# Helices on a Strand Face: Problems in Binding a KTSC Domain Protein

The target is a KTSC domain-containing protein from Roseomonas, and the binder is a small helical protein of 94 residues. The site sets a mixed chemical problem. Its strands offer greasy surface at Leu20, Ala22, Trp24 and Leu37, but charged and polar groups such as Glu13, Asp15 and Gln39 sit close by. Around them run loops containing Gly34, Pro35, Ala70, Ala71, Trp72 and Thr73. A binder must cover the greasy parts without stranding the polar ones.

Every structure and every verdict on binding here is computed; nothing has been measured.

Target sequence: MPQLNSSAIERIEHDPGSSLLAVWFRQESGRQRGPYLFQGVPRMLYEEFARSPSPGSFYNRRIKDRFRIAAWTDDPAGASLPGP

Starting binder sequence: MSEEEYRRRARRLKRRIRRLYRKAREEGELSDSEKLKLLFSTIGLILLVAEYGSEEQKRELRRMLRENADIFERVDMPEDMVEQARFLAKKLNQ

Backbone model:
């Protein structure tokens, strides 16, 4: 993973059996947030994400608000997801 | 989703979960990859049953999760994973 500043993506994983994409973010505090689970993400898109030289940009353009999230917190409709 | 496809997916996820529960109880630990697999399978099953499951199927999943609630603590599952699974399990009460 390329290093980004404060909301850098720390880790991504994908499970083909459930089609869930897991994304962890690293905050400047050093605390890892996640996993945030996105539904219905194809394996090929995950592989493209994993190879991306700019994962924060990829996340914002191709993942964020493109796939239904399994809401973890009280954030409305997942609109307050972390990002770069 | 057809009922046949729902049943196939649910059964497959339940088998993965039960296998990991057995390993956790027998060995007292899971690897990091096995913990993640347990999280994916548990969340995947919750979402599937919450959206497509009958009331009986929701009750059955709630019971399974309750009876094995100690597993996450036993294997030292990361706190964020535990909180997410518990939060999403509330969808089974909808």
């Amino acid at each position: 993973m390329p290093q980004l500043n404060s909301s850098a993506i720390e880790r991504i994983e994908h499970d083909p059996g459930s089609s869930l994409l897991a994304v962890w973010f690293r905050q400047e505090s050093g605390r890892q947030r996640g996993p945030y689970l996105f539904q219905g993400v194809p394996r090929m898109l995950y592989e493209e994400f994993a190879r991306s030289p700019s994962p924060g940009s990829f996340y914002n353009r191709r993942i964020k608000d493109r796939f239904r999230i399994a809401a973890w917190t009280d954030d409305p409709a997942g609109a307050s997801l972390p990002g770069p | 989703m057809s009922e046949e496809e729902y049943r196939r997916r649910a059964r497959r996820l339940k088998r993965r979960i039960r296998r990991l529960y057995r390993k956790a109880r027998e060995e007292g630990e899971l690897s990091d990859s096995e913990k993640l697999k347990l999280l994916f399978s548990t969340i995947g099953l919750i979402l599937l049953v919450a959206e497509y499951g009958s009331e009986e199927q929701k009750r059955e999943l709630r019971r399974m999760l309750r009876e094995n609630a100690d597993i996450f603590e036993r294997v030292d599952m990361p706190e964020d994973m535990v909180e997410q699974a518990r939060f999403l399990a509330k969808k089974l009460n909808q």

At the start, helix 2 of the binder lies over the strands with Leu36, Phe40, Ile43 and Leu47. Helix 4 meets the loops with Asp80, Met81, Gln84, Phe87 and Leu88, and Arg16 on helix 1 forms a salt bridge with target Asp15. Each round alters the template, meaning the best design so far, and a replacement is carried forward only if the calculation favors it.

## Helix 4 beside the alanine loop

Q: Leu88, on helix 4 of the binder, rests against target Ala70 and Ala71. What does Leu88Ile do?

A: It is favored by the calculation, and Ile88 joins the template. The new side chain keeps Ala70 but no longer reaches Ala71. A gain alongside a smaller contact is not something the contacts explain.

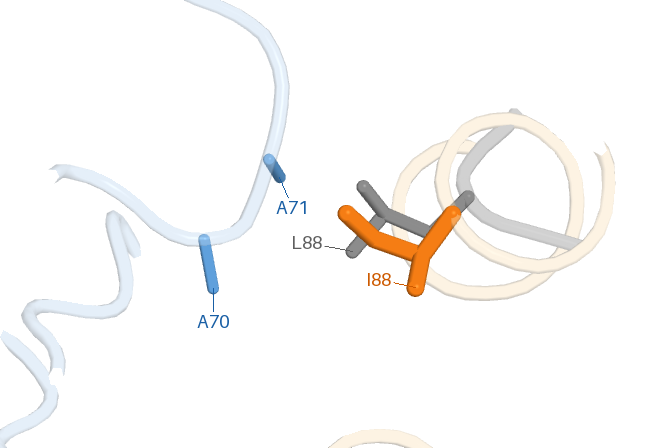
Leu88Ile, with the old side chain in gray, the new one in orange, and target residues Ala70 and Ala71 in blue. In every panel, a dashed line is a polar contact in that particular model; a bond that most other predictions lack is treated as absent in the text.

Q: Ile88 now touches only target Ala70. What if the side chain is cut back with Ile88Ala?

A: Predicted binding is essentially unchanged, so Ile88 stays. Ala88 has no lasting contact with the target. The likely lesson is that the touch on Ala70 contributes little by itself.

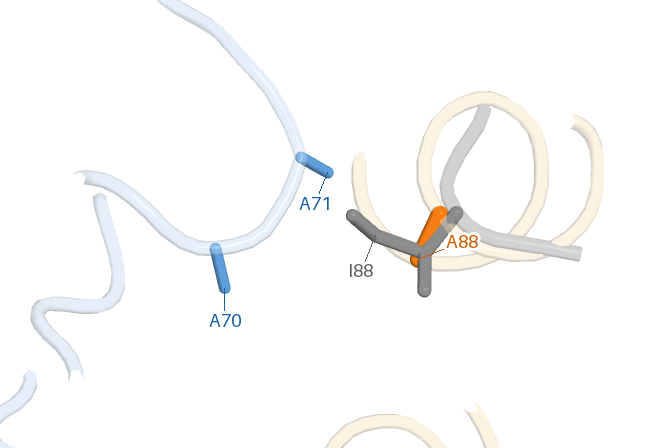
Ile88Ala, shown with target residues Ala70 and Ala71.

Q: Glu56, on helix 3, has no steady contact with the target. Gln84, on helix 4, hydrogen-bonds through its side chain to the backbone of target Pro35 and lies against Leu37 and Trp72. What follows from Glu56Arg + Gln84Asn?

A: The calculation neither favors nor disfavors the pair, and the template is kept. Arg56 is as detached as Glu56 was. Asn84 retains the hydrogen bond and Trp72 but gives up Leu37. Asparagine carries the same amide group on a shorter chain, which probably explains what is kept and what is lost.

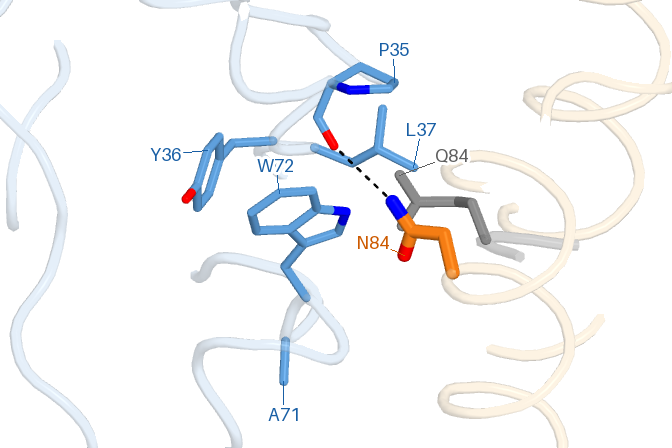
Gln84Asn, shown with target residues Pro35, Tyr36, Leu37, Ala71 and Trp72.

## The strand face and its edges

Q: Gly44, on helix 2, grazes target Ser18 and Leu20, while Asp80, on helix 4, grazes Gly34 and Trp72. How does the template take Gly44Glu + Asp80Asn?

A: The pair is strongly disfavored and is dropped. Neither new residue can be placed dependably in the model, so there are no new contacts to read. Glutamate brings bulk and charge to a spot that held only a glycine, a plausible source of trouble, but the two replacements were not tested apart.

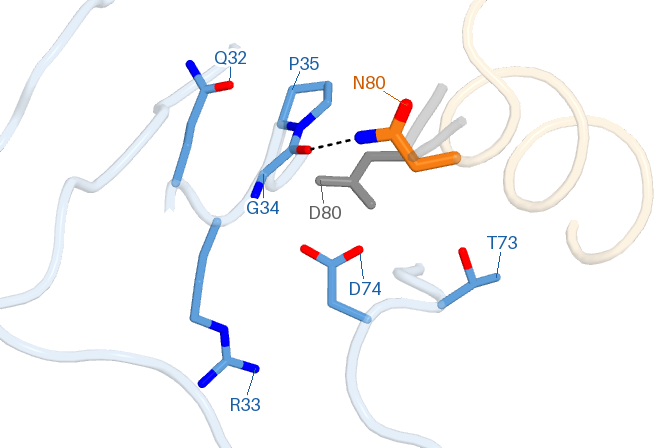
Asp80Asn, shown with target residues Gln32, Arg33, Gly34, Pro35, Thr73 and Asp74.

Q: Phe40, on helix 2, covers a broad patch of the target: Glu13, His14, Asp15, Leu20, Ala22 and Leu37. Ile88 still touches Ala70. What does Phe40Met + Ile88Met do?

A: Predicted binding holds level, and the template stands. Met40 keeps His14, Asp15, Leu20 and Ala22 but loses Glu13 and Leu37; Met88 keeps Ala70. Methionine is also large and greasy, which may be why it can stand in for phenylalanine here.

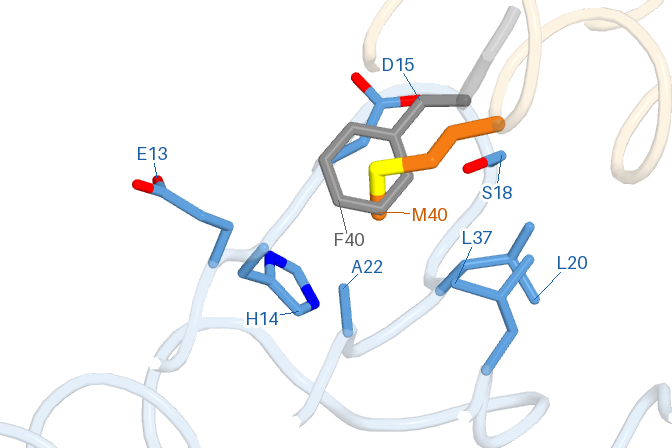
Phe40Met, shown with target residues Glu13, His14, Asp15, Ser18, Leu20, Ala22 and Leu37.

Q: Arg16, on helix 1, forms a salt bridge with target Asp15. Lysine is also positively charged. Is Arg16Lys an even exchange?

A: No: it is predicted to diminish binding, and Arg16 remains. Lys16 makes only slight contact with Asp15, and the salt bridge is gone. Since the positive charge is preserved, charge alone cannot account for the drop.

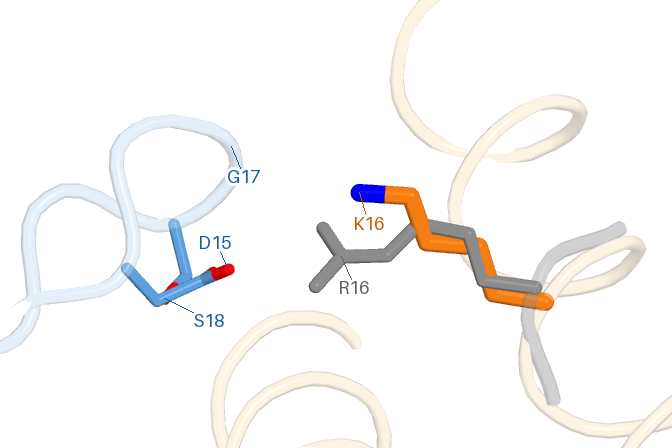
Arg16Lys, shown with target residues Asp15, Gly17 and Ser18.

Q: Leu36, on helix 2, sits against target Glu13 and Trp24. Leucine and isoleucine have the same number of atoms, so what does Leu36Ile change?

A: It is strongly disfavored by the calculation, and Leu36 is retained. Ile36 keeps Glu13 but loses Trp24, even as Phe87 picks up a contact with Thr73 elsewhere. The lost greasy contact with the tryptophan is the likeliest cause.

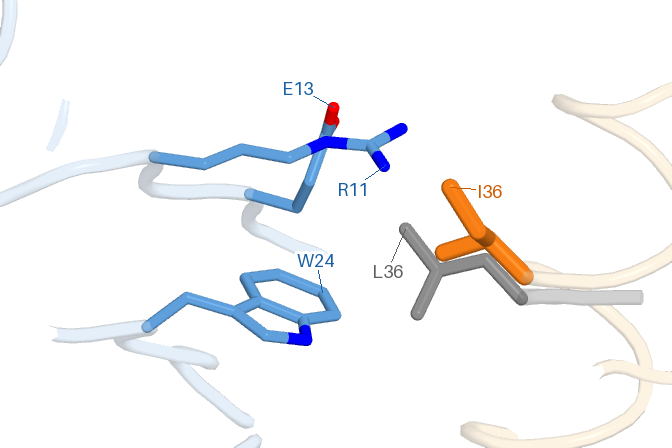
Leu36Ile, shown with target residues Arg11, Glu13 and Trp24.

Q: Ile43, further along helix 2, packs against two greasy strand residues of the target, Leu20 and Leu37. What happens with Ile43Ser, which puts a small polar side chain there?

A: This one is predicted to boost binding, and Ser43 enters the template. The serine itself only skims Leu20 and Leu37. Elsewhere, the binder's Glu51 gains a salt bridge with target Arg68, and Phe87 gains Thr73. The new pairing of opposite charges may be what helps, though that is an inference.

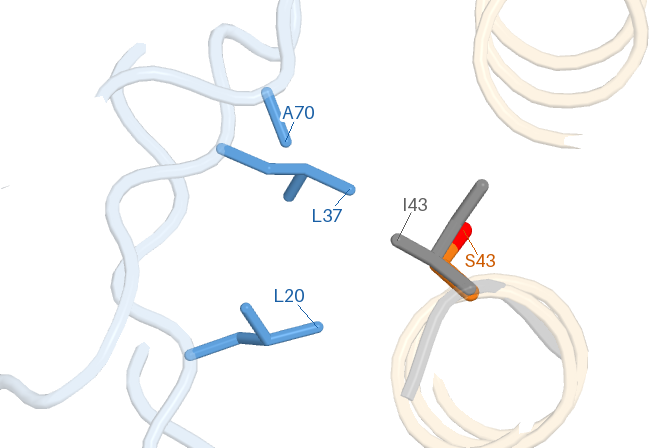
Ile43Ser, shown with target residues Leu20, Leu37 and Ala70.

## From the Trp72 loop to Gln39

Q: On helix 4, Glu83 lies against target Trp72, and Phe87 covers Ala71, Trp72 and Thr73. What is the effect of Glu83Leu + Phe87His?

A: There is no real change in predicted binding, and the template stays put. Leu83 finds no steady contact, while His87 hydrogen-bonds to the backbone of Trp72. That polar contact may offset some of the lost packing, but the pair cannot be split.

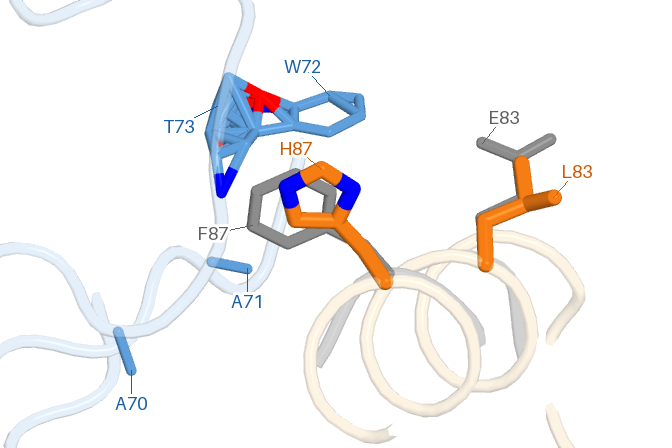
Phe87His and Glu83Leu, shown with target residues Ala70, Ala71, Trp72 and Thr73.

Q: Leu13, on helix 1, touches target Ser18. Phe40 still spans Glu13, His14, Asp15, Leu20, Ala22 and Leu37. What becomes of the design under Leu13Ser + Phe40Asn?

A: The calculation strongly disfavors it, and both original residues stay. Neither Ser13 nor Asn40 has a dependable position in the model. Both replacements exchange a greasy side chain for a polar one, which probably suits the greasy strand patch poorly, but the share owed to each is unknown.

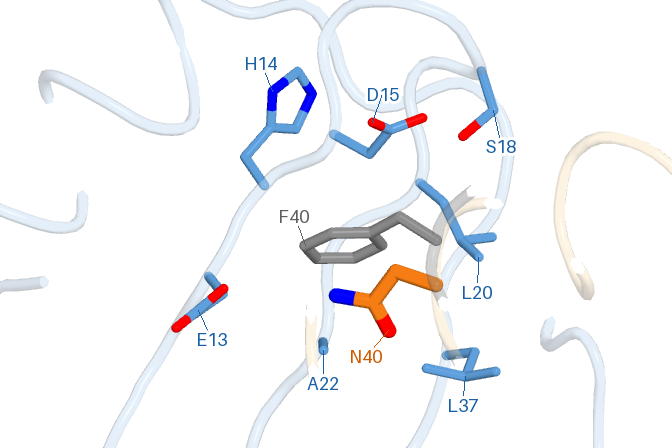
Phe40Asn, shown with target residues Glu13, His14, Asp15, Ser18, Leu20, Ala22 and Leu37.

Q: Leu47, on helix 2, packs on target Gln39 and Ala70, and nearby Glu51 holds its salt bridge with Arg68. What does Leu47Ser + Glu51Tyr bring?

A: It is disfavored, and the template is unchanged. Ser47 hydrogen-bonds to Gln39 but drops Ala70. Tyr51 both hydrogen-bonds to Arg68 and lies against it, without the salt bridge. Gln84 also loses Leu37. Less greasy contact and a lost charge pair are both possible reasons, and the round does not separate them.

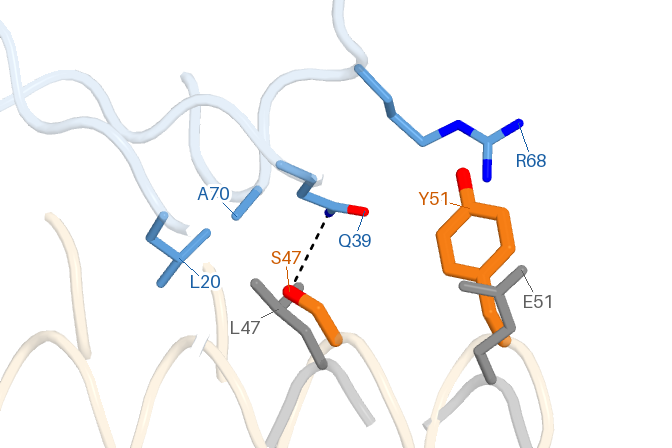
Leu47Ser and Glu51Tyr, shown with target residues Leu20, Gln39, Arg68 and Ala70.

Q: What if position 47, which touches Gln39 and Ala70, instead receives a larger greasy side chain, Leu47Phe?

A: Predicted binding stays about where it was, so Leu47 is kept. Phe47 holds both old contacts and adds Leu20. The extra reach earns nothing visible, perhaps because leucine already covers enough here.

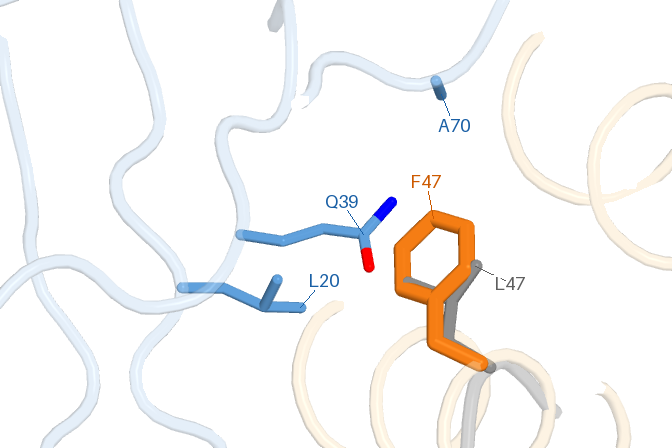
Leu47Phe, shown with target residues Leu20, Gln39 and Ala70.

## The Pro35 corner and the Trp72 loop

Q: Leu39, on helix 2, rests on target Pro35. What does Leu39Val do, shortening the side chain slightly?

A: It is heavily disfavored by the calculation, and Leu39 stays. Val39 has no steady contact, and losses spread: Leu36 leaves Trp24, Phe40 leaves Leu37 and Met81 leaves Pro35. Asp80 gains hydrogen bonds to Trp24 and Gln32 and a contact with Pro35, evidently without compensating. The smaller valine probably fails to fill the space.

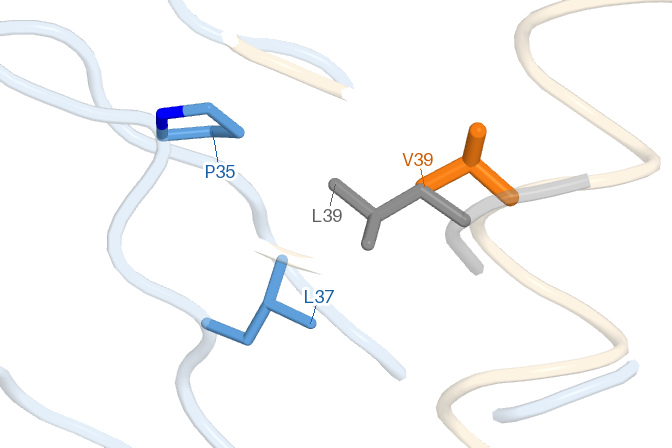
Leu39Val, shown with target residues Pro35 and Leu37.

Q: Glu83 lies against target Trp72. What does reversing its charge with Glu83Lys do?

A: The prediction barely moves, and Glu83 remains for now. Lys83 has no steady contact with the target, so the earlier touch on Trp72 seems to matter little.

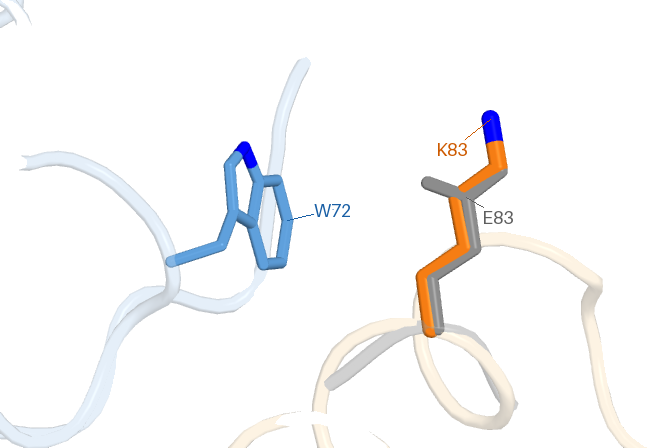
Glu83Lys, shown with target residue Trp72.

Q: Now Glu83, on Trp72, and Phe87, on Ala71, Trp72 and Thr73, change together: Glu83Lys + Phe87Glu. What is the result?

A: The pair is favored, and both residues enter the template. Lys83 brushes Thr73 and Asp74, while Glu87 only lightly meets Ala71, Trp72 and Thr73. Leu39 gains Leu37 as Gln84 loses it. Because Glu83Lys alone was neutral, the gain needs Glu87, either by itself or in partnership with Lys83. The thinner contacts do not explain it.

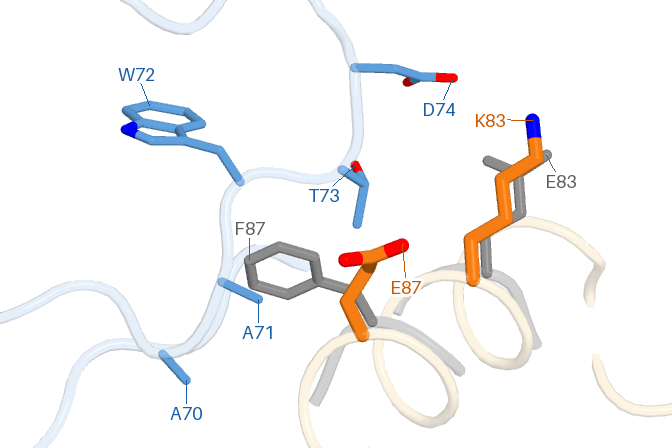
Phe87Glu and Glu83Lys, shown with target residues Ala70, Ala71, Trp72, Thr73 and Asp74.

## Asp15, the central leucines and Gln39

Q: Arg16 still bridges to target Asp15. What if Arg16Thr removes the charge altogether?

A: Predicted binding is much the same, and Arg16 is retained. Thr16 makes no steady contact, so the salt bridge looks dispensable in this template. Why lysine fared worse in the earlier one is not clear from the contacts.

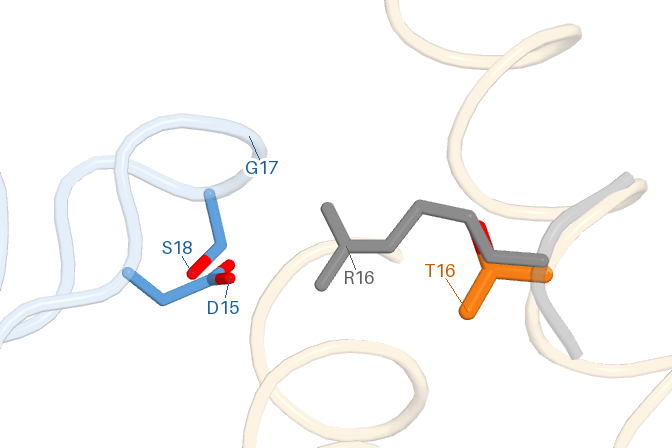
Arg16Thr, shown with target residues Asp15, Gly17 and Ser18.

Q: Leu39 now packs on target Leu37. Does Leu39Ile, which keeps the size but moves the branch, serve as well?

A: It is predicted to diminish binding greatly, and Leu39 stays. Ile39 has no steady contact, and Phe40 also loses Leu37. As size is unchanged, the shape of leucine itself is probably what this position needs.

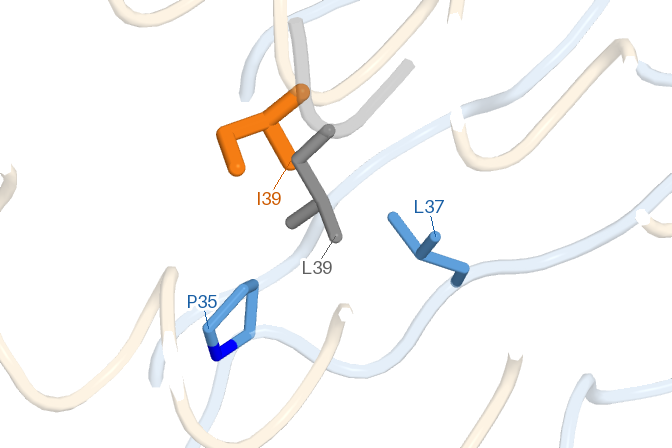
Leu39Ile, shown with target residues Pro35 and Leu37.

Q: Asp80 sits against target Gly34. Gln84 hydrogen-bonds to the backbone of Pro35 and touches Thr73. What comes of Asp80Glu + Gln84Phe?

A: The calculation turns strongly against the pair, and the template is kept. Glu80 just grazes Gly34. Phe84 covers Leu37, Ala71 and Trp72, but its side chain cannot hydrogen-bond to Pro35, and Leu39 loses Leu37. The missing hydrogen bond is a reasonable suspect, though Asp80Glu may share the blame.

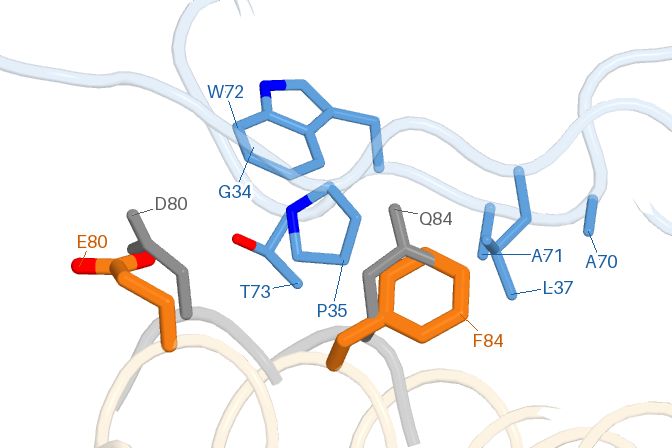
Gln84Phe and Asp80Glu, shown with target residues Gly34, Pro35, Leu37, Ala70, Ala71, Trp72 and Thr73.

Q: Leu47 touches target Gln39 and Ala70. What does the smaller, still greasy Leu47Val do?

A: It is neither favored nor disfavored, and Leu47 stays. Val47 keeps Gln39 and gives up Ala70, which the binder's Lys91 now contacts. That substitute contact may help keep the balance.

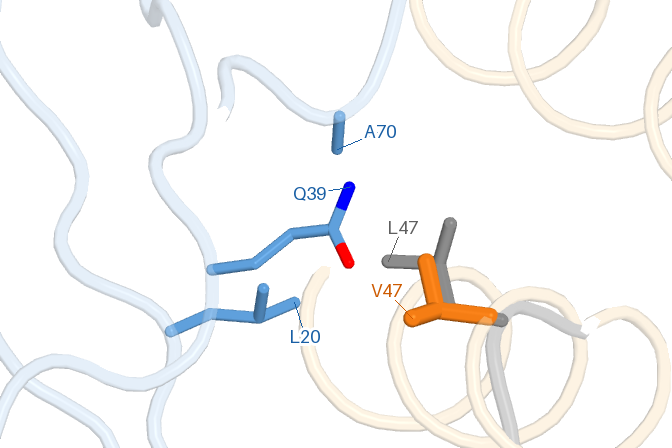
Leu47Val, shown with target residues Leu20, Gln39 and Ala70.

The best design is therefore the start with Leu88Ile, Ile43Ser and Glu83Lys + Phe87Glu. The calculation favors it strongly over the starting binder.

Final binder sequence: MSEEEYRRRARRLKRRIRRLYRKAREEGELSDSEKLKLLFSTSGLILLVAEYGSEEQKRELRRMLRENADIFERVDMPEDMVKQAREIAKKLNQ

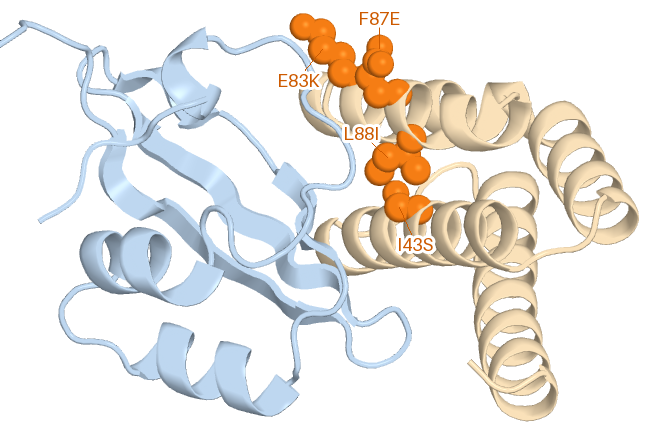
The whole final complex, with the target in pale blue, the binder in pale orange, and the side chains that differ from the start as orange spheres.

## What this target wants from a binder

The predictions favor a greasy core on helix 2, set against the strands. Leucine is the clear choice at 36, facing Glu13 and Trp24, and at 39, facing Leu37: isoleucine is strongly disfavored at both, and so is valine at 39. Position 40 wants a large greasy side chain. Phenylalanine serves, methionine appears tolerated, and asparagine should be avoided, although both were tested alongside other replacements. Position 47 accepts leucine, phenylalanine or valine; serine fell short, but only together with a change at 51.

Around that core, greasier is not always better. Serine is favored over isoleucine at 43, and glutamate at 87 is favored over phenylalanine when lysine is at 83. Lysine at 83 alone makes no difference.

On helix 4, position 84 does best with a side chain that can hydrogen-bond to the backbone of Pro35. Glutamine and, apparently, asparagine manage this; phenylalanine does not, and its round went badly. Aspartate at 80 is the safer choice, since both rounds that altered it failed, each with a second change. Position 88 is forgiving: isoleucine is favored over leucine, but alanine does as well as isoleucine.

On helix 1, arginine at 16 can pair with Asp15, yet threonine matches it and lysine does not, so that salt bridge is best treated as optional. Leucine at 13 is worth keeping, with the caution that it was never tested alone.